# Antibody Fv variants against methylated-DNA--[protein]-cysteine S-methyltransferase

Target sequence: MTNFSEHALEVTKRIPKGKVATYADIAKAAGSPKAARAVGSALRKNKNLIIIPCHRVVRSDGFVGCYSGKGDKTGLLVAEGVAVVNGRVELARYKCRLEQIID

Starting Fv, with each chain numbered sequentially: VH: QVQLVQSGAEVKKPGASVKLSCKASGFIIKFYRISWVRQAPGQGLEWMGEIRPGYDTKNYAQKFQGRVTITADTSTSTAYMELSSLRSEDTAVYYCARRIRFRDEYGNPTKGQLFDSWGQGTLVTVSS VL: DIQMTQSPSSLSASVGDKVTITCHASQGINNYLAWYQQKPGKAPKPLIYAASSLQSGVPSRFSGGGSGADYTLTISSLQPEDFATYYCQQSYSYPWTFGQGTKVEIK

Predicted structure:
């Protein structure tokens, strides 16, 4: 618990441009597979939006979700080459495997 | 902050085994490779082997094959190295070290990798 | 295994001197090379990765160069805190191997 938010942000930082991850994926990678809501909380409290690509984090059904006060999450994903259709990302196509990009 | 804290010094007789620990904090060890590197008194650095805990992938230098076992416990964030059939020439300071690999914005590895964080070292003395 | 040979094994220099250390790999390693600094009783400290890229927090007087099988570490103006032993290390192929080290001593 003490370091979970820090680990969730570190995992989020590793999501590549043009890919997404789900809150559940990040929770698992950060060491608490059941803590998807805590990932959301950590991302909302994050003040370093330039370094931490919070816009690359989506729900398990691909829903991009609410605006974080920037109102540009969909726009950021589209600019990175991620297609967004009816508010959703096709996870089969755009979801990264965090284990494979961390070495 | 990233930190590796090693178990304390050991004195062993020839033929014995030693098992050293390396406790990681400030990162999730299953996403990194942890290496063991030793240094005999007055000598250079010698890579012994590594583990990638998330994939249970191990690589050992041929010199230590059959004598070294590197393990990790991701639930305790701790890596271990066991060296068996100890000899006097195994007297050394043993370091654990985290490897990082630099990646571009698309996630592709670049040519940069580095042991960026090292434990404080553990002296193992083997004497009769 | 890729053998890494450093030259010289030791050197004596004065504060302010330019120091160059070479590292020769037994085959081409395509800039998969790092440099470390080690002081007595301490763990090694990273300096350079990818042959020429400076690790964060390392003073700009340190630089790396070379390609193929032959690499250099240069200290442009030696400072009192730079007296240490320096190691190159290849990460081109397993097993990872280090040079034998270069000890830089005060003259």
């Amino acid at each position: 618990m003490t370091n979970f938010s820090e680990h969730a942000l570190e995992v989020t930082k590793r999501i590549p441009k043009g890919k997404v991850a789900t809150y559940a994926d990040i929770a698992k990678a950060a060491g608490s597979p059941k803590a998807a809501r805590a990932v959301g909380s950590a991302l909302r409290k994050n003040k370093n939006l330039i370094i931490i690509p919070c816009h690359r984090v989506v729900r398990s059904d691909g829903f991009v979700g609410c605006y974080s006060g920037k109102g540009d999450k969909t726009g950021l994903l589209v600019a990175e080459g991620v297609a967004v259709v009816n508010g959703r990302v096709e996870l089969a196509r755009y979801k990264c495997r965090l284990e494979q990009i961390i070495d | 902050q990233v930190q590796l804290v090693q178990s304390g010094a050991e004195v062993k007789k020839p033929g014995a085994s030693v098992k050293l620990s390396c406790k990681a904090s400030g990162f999730i060890i299953k996403f990194y490779r942890i290496s063991w590197v030793r240094q005999a008194p007055g000598q250079g650095l010698e890579w012994m082997g590594e583990i990638r805990p998330g994939y249970d992938t191990k690589n050992y230098a041929q010199k230590f094959q059959g004598r070294v076992t590197i393990t990790a416990d991701t639930s305790t964030s701790t890596a271990y190295m066991e060296l068996s059939s100890l000899r006097s020439e195994d007297t050394a300071v043993y370091y654990c070290a985290r490897r990082i690999r630099f990646r571009d914005e698309y996630g592709n590895p670049t040519k940069g990798q580095l042991f960026d964080s090292w434990g404080q070292g553990t002296l193992v003395t083997v004497s009769s | 295994d890729i053998q890494m040979t450093q030259s010289p094994s030791s050197l004596s220099a004065s504060v302010g001197d330019k120091v160059t250390i070479t590292c020769h790999a037994s085959q081409g390693i395509n800039n998969y090379l790092a440099w470390y600094q080690q002081k007595p009783g301490k763990a090694p400290k990273p300096l350079i990765y990818a042959a020429s890229s400076l690790q964060s927090g390392v003073p700009s007087r340190f630089s790396g160069g070379g390609s193929g099988a032959d690499y250099t570490l240069t200290i442009s103006s030696l400072q009192p805190e730079d007296f240490a032993t320096y190691y190159c290390q290849q990460s081109y192929s397993y097993p990872w191997t280090f040079g034998q080290g270069t000890k830089v001593e005060i003259k």

Every structure and binding outcome here is computed, and none has been measured.

## The heavy CDR3 and CDR1 loops

The first variant combines heavy R99F and R103G, and it ranks worse than the starting design. Heavy R99 forms a salt bridge with target D103, while heavy R103 only grazes target I101, I102 and D103. Removing positive charge beside an acidic residue is a plausible cost, but the variant's pose is too uncertain to assign new contacts.

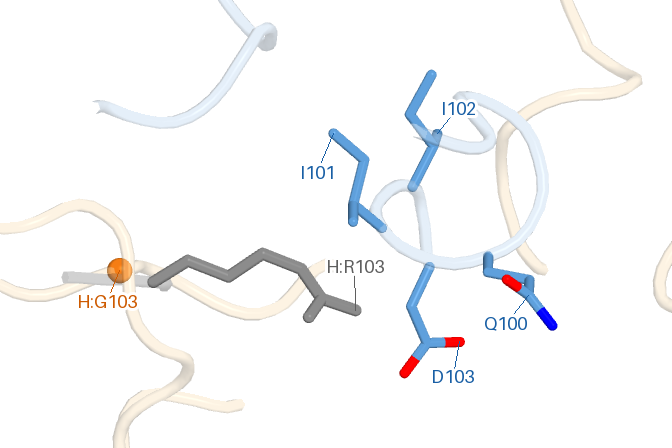
Heavy R103G, laid onto the earlier pose near target Q100 to D103, with the old side chain gray, the new one orange and target residues blue. In every panel, a dashed line is a polar contact in that particular model; the text counts only contacts that most of the models share.

Heavy R99F with Y106G also comes out behind in the prediction. Phenylalanine cannot keep the salt bridge to target D103, and glycine lacks the ring that heavy Y106 rests against target K17. Either loss could matter, and no reliable pose emerges.

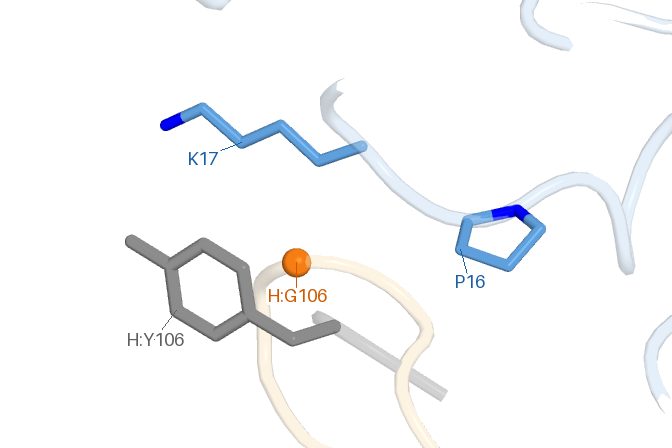
Heavy Y106G beside target P16 and K17.

Heavy F27D plus Y32W is disfavored by the calculation. Heavy F27 has only marginal contact with target H7, but heavy Y32 lies against target R14 and hydrogen-bonds to it. Tryptophan is bulkier and has no hydroxyl, which may spoil that pairing, although the model cannot place this variant with confidence.

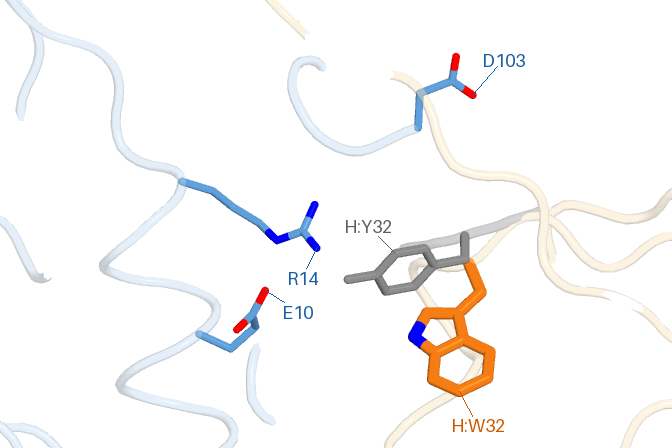
Heavy Y32W, laid onto the earlier pose near target E10, R14 and D103.

With heavy Y32K and G107N, predicted binding is weaker. Lysine puts a positive charge where tyrosine meets target R14, and asparagine restricts a flexible glycine that brushes target P16. The pose is uncertain, so repulsion is only a possible explanation.

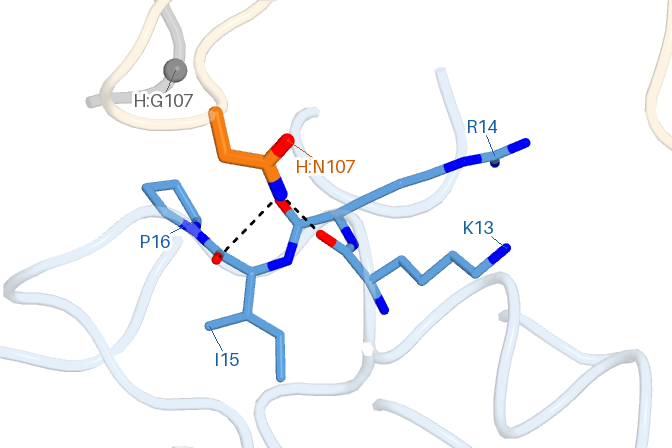
Heavy G107N near target K13, R14, I15 and P16.

The predicted effect of heavy F27P with Y32S is negative. Serine is probably too short to reproduce the tyrosine's contact with target R14, and proline may distort the loop near target H7. Again there is no trustworthy pose, and the starting design remains the running best.

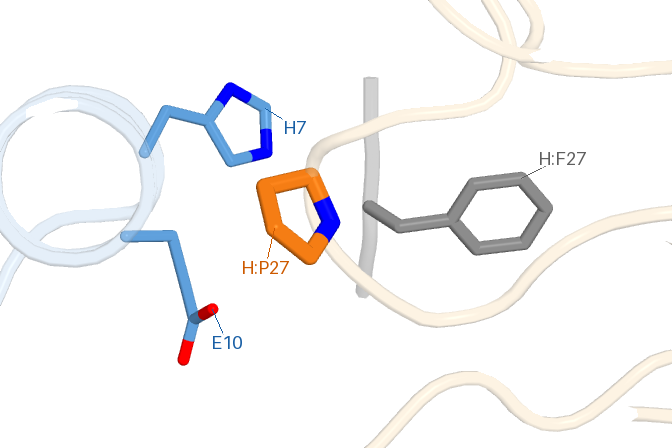
Heavy F27P near target H7 and E10.

## The target loop around P16 and K17

Heavy Y106M together with N108Y ranks far better. Heavy M106 keeps the side-chain contact with target K17 and adds a backbone-to-backbone hydrogen bond to it. Heavy N108 has no consistent partner, whereas Y108 settles against target P16, and aromatic rings generally pair well with proline.

The pose also shifts. Heavy I28 reaches target E6, and heavy K30 leans on target H7 and hydrogen-bonds to it. In exchange, heavy Y32 loses its packing against target R14, and heavy R52 and Y55 lose backbone bonds to target I102 and E99, respectively. The gain cannot be divided between the two changes, and both enter the running best.

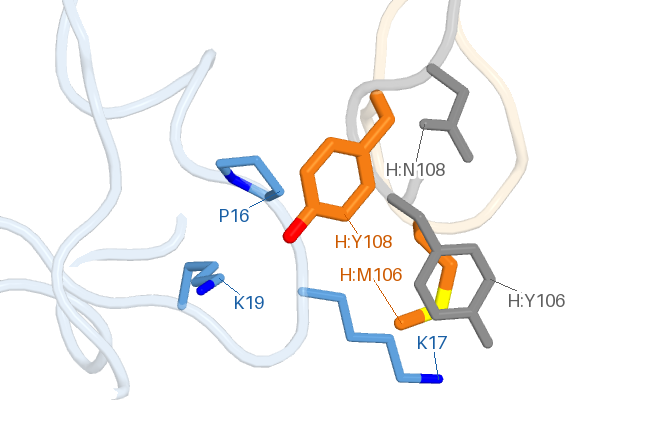
Heavy Y106M and N108Y with target P16, K17 and K19.

## Heavy CDR2 and the target segment from L98 to D103

Predicted binding is much weaker with heavy R52W and G107Q. In the running best, heavy R52 hydrogen-bonds to the backbone of target E99 and forms a salt bridge with target D103. Tryptophan touches target I102 and D103 but makes neither polar interaction. Heavy Q107 gains contact with target P16, while heavy K30 loses its bond to target H7. The added bulk appears to be a poor trade for the polar contacts.

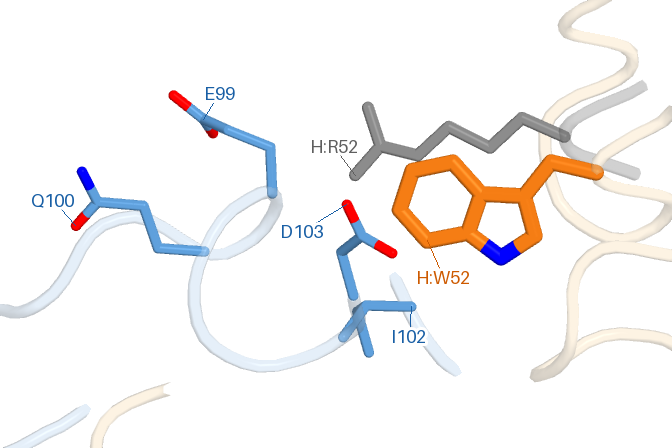
Heavy R52W among target E99, Q100, I102 and D103.

Next come heavy Y32K and Y55F, which rank worse. Heavy K32 finds a salt bridge with target D103, but the hydrogen bond to target R14 gives way to a close approach of like charges. Heavy F55 keeps the tyrosine's contact with target E99 and adds target I102. The charge clash is a plausible cause, though heavy K30 also loses its bond to target H7.

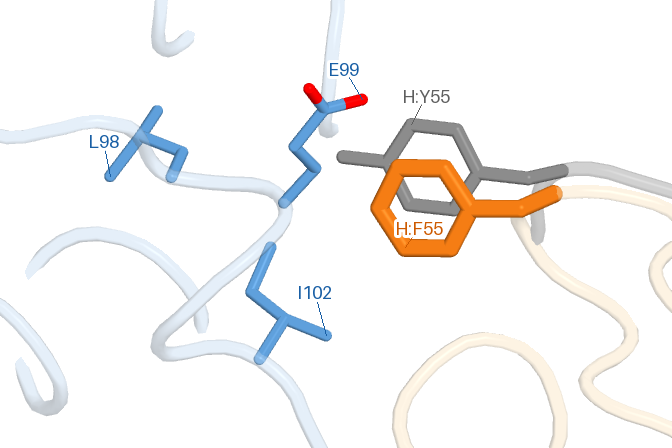
Heavy Y55F beside target L98, E99 and I102.

Heavy G54L paired with Y55F comes out ahead in the prediction. Glycine has no stable contact here, while leucine reaches target A29 and I102, and heavy F55 again touches target E99 and I102. Covering this nonpolar patch seems to outweigh the loss of the salt bridges from heavy R33 and R52 to target D103. Heavy K30 and R33 also gain hydrogen bonds to the backbone of target A29 and D103, respectively.

Both changes are carried forward. Y55F has now appeared in a losing and a winning pair, so its own contribution is unresolved.

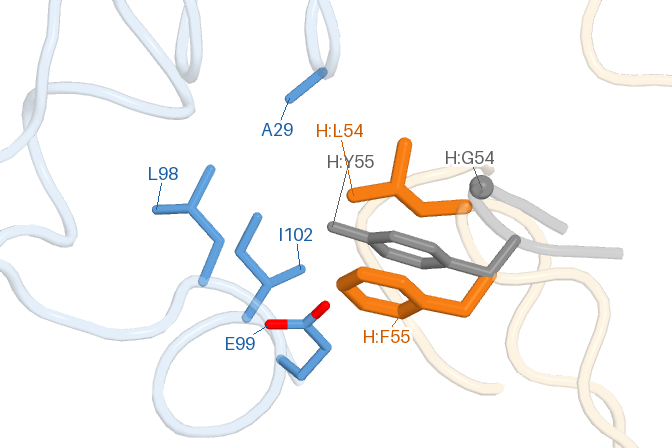
Heavy G54L and Y55F with target A29, L98, E99 and I102.

The calculation favors heavy P53V with light Y92S. Neither position touches the target consistently, before or after, so direct contacts do not explain the result. Elsewhere, the backbone of heavy F31 gains a hydrogen bond to target R14, heavy F55 reaches target L98, and heavy R103 is no longer close to the like-charged target R14. A subtle adjustment of the loops is one possible cause. Both changes join the running best.

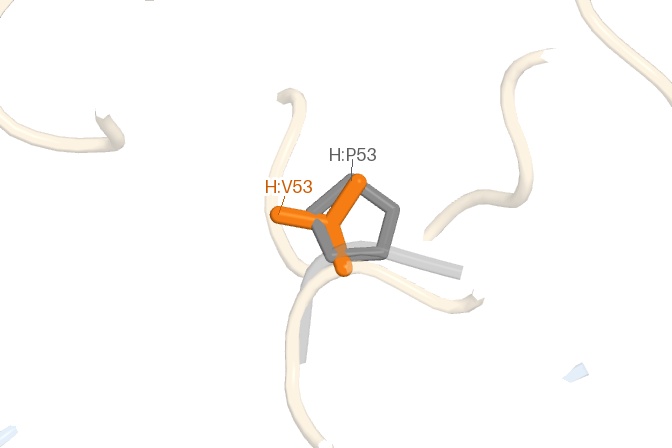
Heavy P53V, with no target residue near enough to be drawn.

Heavy R33Q with F55L falls far behind in the prediction. Heavy R33 lies along target D103 and hydrogen-bonds to its backbone, but the shorter, neutral glutamine scarcely reaches it. Heavy L55 keeps target L98 and I102 and loses E99. Heavy F31 also loses contact with target I102 and its bond to target R14, suggesting that the disturbance spreads beyond the changed positions.

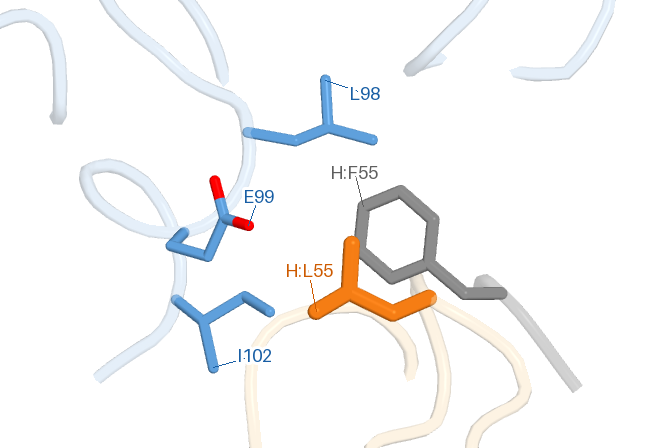
Heavy F55L next to target L98, E99 and I102.

For heavy Y32N and R52S, the predicted effect is strongly negative. Asparagine gives up the hydrogen bond to target R14. Heavy R52 bonds to the backbone of target E99, I102 and D103, whereas serine bonds only to D103. Both replacements are polar, so what they lack is probably reach and, at heavy position 52, arginine's spread of hydrogen-bond donors.

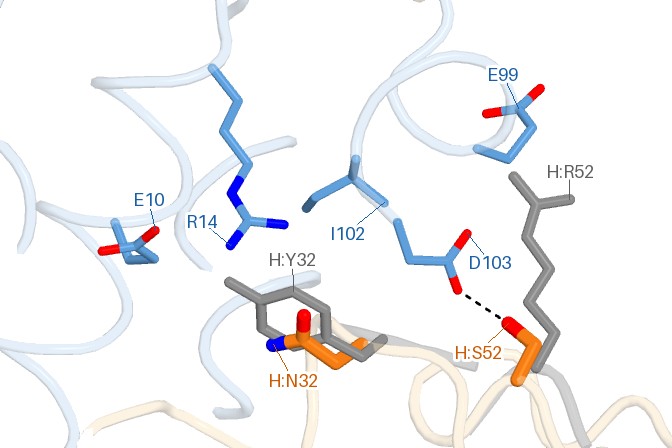
Heavy Y32N and R52S near target E10, R14, E99, I102 and D103.

## Heavy CDR1 against the target helices, and heavy CDR3

The variant with heavy F31L and R33G ranks far worse. Heavy F31 nestles among target H7, E10, V11, A29 and I102, bridging separate stretches of the chain. Leucine touches target E10, V11 and R14 and makes a backbone bond with target D103, but it loses H7, A29 and I102. Glycine all but abandons the contact of heavy R33 with target D103, and heavy K30 lets go of target H7. The smaller side chains seem unable to hold the loop in its earlier seat.

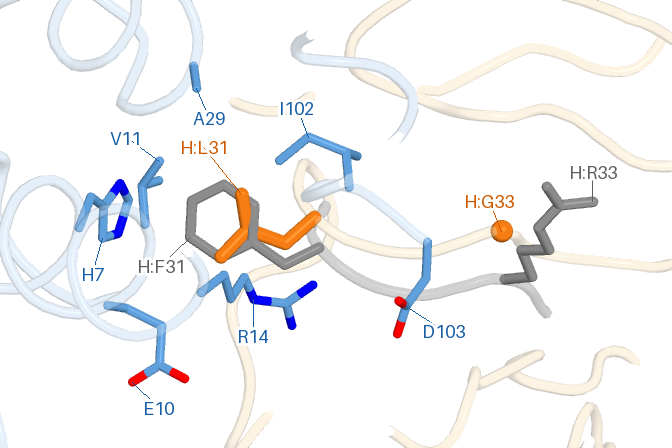
Heavy F31L and R33G with target H7, E10, V11, R14, A29, I102 and D103.

Heavy F31W plus Y108W is strongly disfavored by the calculation. Heavy W31 keeps all of phenylalanine's packing partners and adds target R14, while its backbone bond switches from target R14 to D103. Heavy W108 touches target P16 and K19 but loses the hydrogen bond to the backbone of target K17. Heavy R103 again crowds target R14. The lost bond and the repulsion may contribute, though the largely preserved contacts do not clearly explain so large a drop.

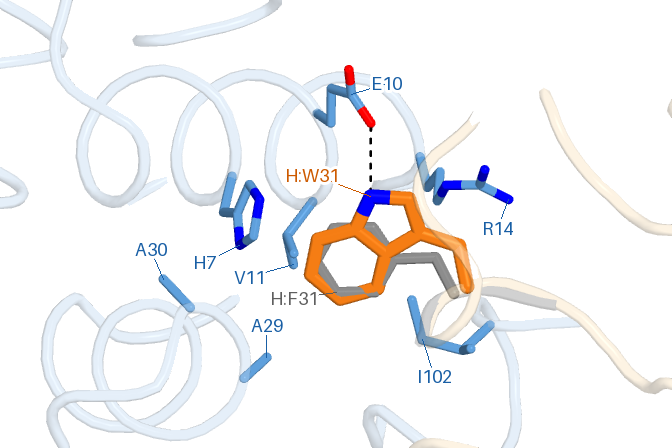
Heavy F31W among target H7, E10, V11, R14, A29, A30 and I102.

With heavy F31P and F55L, predicted binding is far weaker. Both changes remove aromatic rings that contact target I102, and proline also constrains a backbone that hydrogen-bonds to target R14. No dependable pose is found, so the new contacts are unknown.

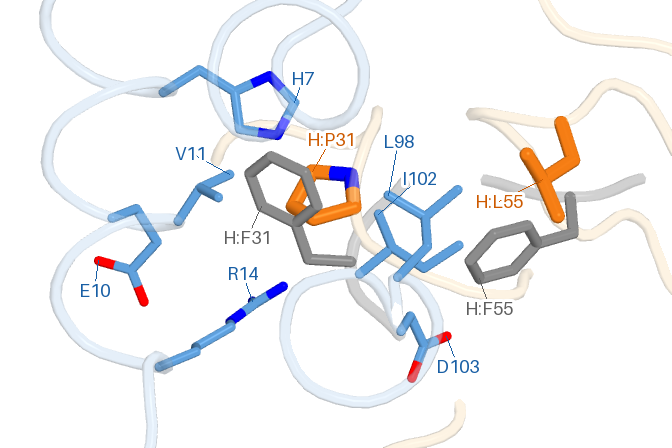
Heavy F31P and F55L near target H7, V11, R14, L98 and I102.

Heavy K30F with Y108F comes out far behind in the prediction. Heavy K30 hydrogen-bonds to target H7 and to the backbone of target A29 and A30, while phenylalanine merely rests against H7 and A30. Heavy F108 keeps target P16 and adds K19 and Q100, but loses the bond to the backbone of target K17. Extra nonpolar contact apparently does not replace these hydrogen bonds.

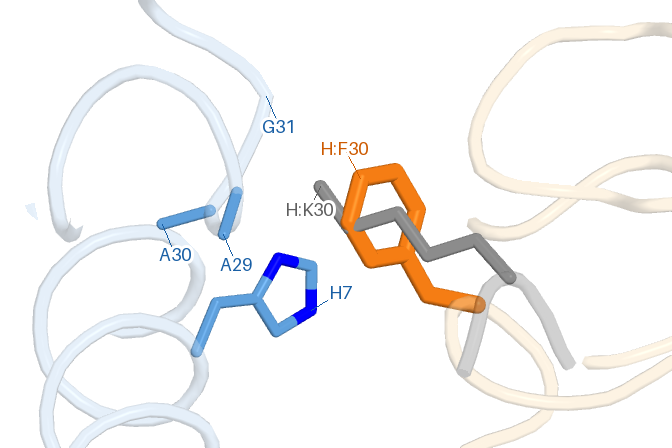
Heavy K30F beside target H7, A29, A30 and G31.

Heavy M106Y and Y108I rank much worse. The restored tyrosine touches target K17 without methionine's backbone bond, and isoleucine makes no lasting target contact. Heavy E105 regains its original salt bridge and backbone bond with target K17, yet this does not compensate. The result fits a role for the ring against target P16, without isolating it.

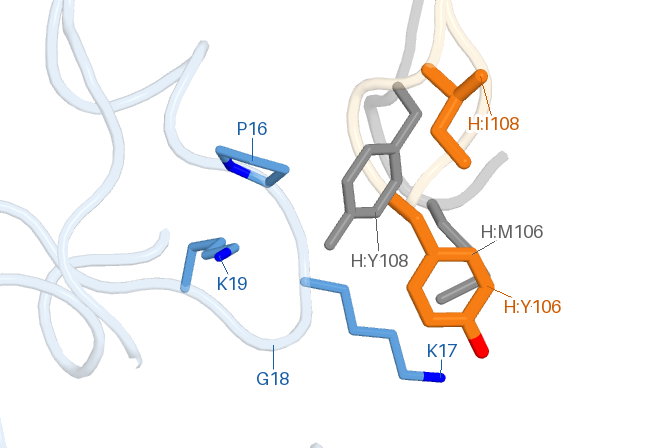
Heavy M106Y and Y108I along target P16, K17, G18 and K19.

## The complete interface

The overall best carries heavy P53V, G54L, Y55F, Y106M and N108Y, plus light Y92S. It ranks far better than the starting design, and its interface is predicted with confidence.

Its sequence is: VH: QVQLVQSGAEVKKPGASVKLSCKASGFIIKFYRISWVRQAPGQGLEWMGEIRVLFDTKNYAQKFQGRVTITADTSTSTAYMELSSLRSEDTAVYYCARRIRFRDEMGYPTKGQLFDSWGQGTLVTVSS VL: DIQMTQSPSSLSASVGDKVTITCHASQGINNYLAWYQQKPGKAPKPLIYAASSLQSGVPSRFSGGGSGADYTLTISSLQPEDFATYYCQQSSSYPWTFGQGTKVEIK

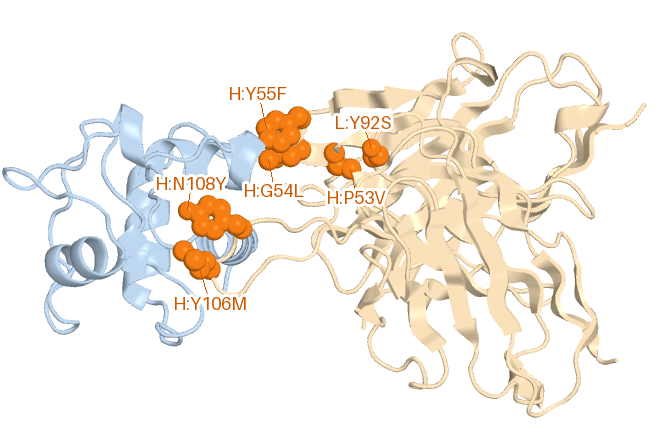
The whole final complex, with the target pale blue, the binder pale orange and side chains that differ from the start as orange spheres.

## What the predictions favor for this target

The heavy chain carries the modelled interface. The predictions favor nonpolar cover around target V11, A29, L98 and I102, supplied by heavy F31, L54 and F55, with heavy I28 along the helix bearing target H7. At target P16 and K17, they favor heavy M106 together with Y108, which offers both a ring and a hydrogen bond.

Long hydrogen-bond donors suit the polar sites. Heavy K30 serves target H7 and the backbone of target A29 and A30, and heavy Y32 meets target R14. Heavy R33, R52 and R103 engage the target backbone between E99 and D103, with heavy R103 also forming a salt bridge to D103.

The predictions argue against putting positive charge close to target R14, shortening heavy R33 or R52, trading hydrogen bonds for bulk, or replacing heavy F31, Y32 or Y108 with the residues tried. Because every variant carries two changes, these preferences are inferences from pairs.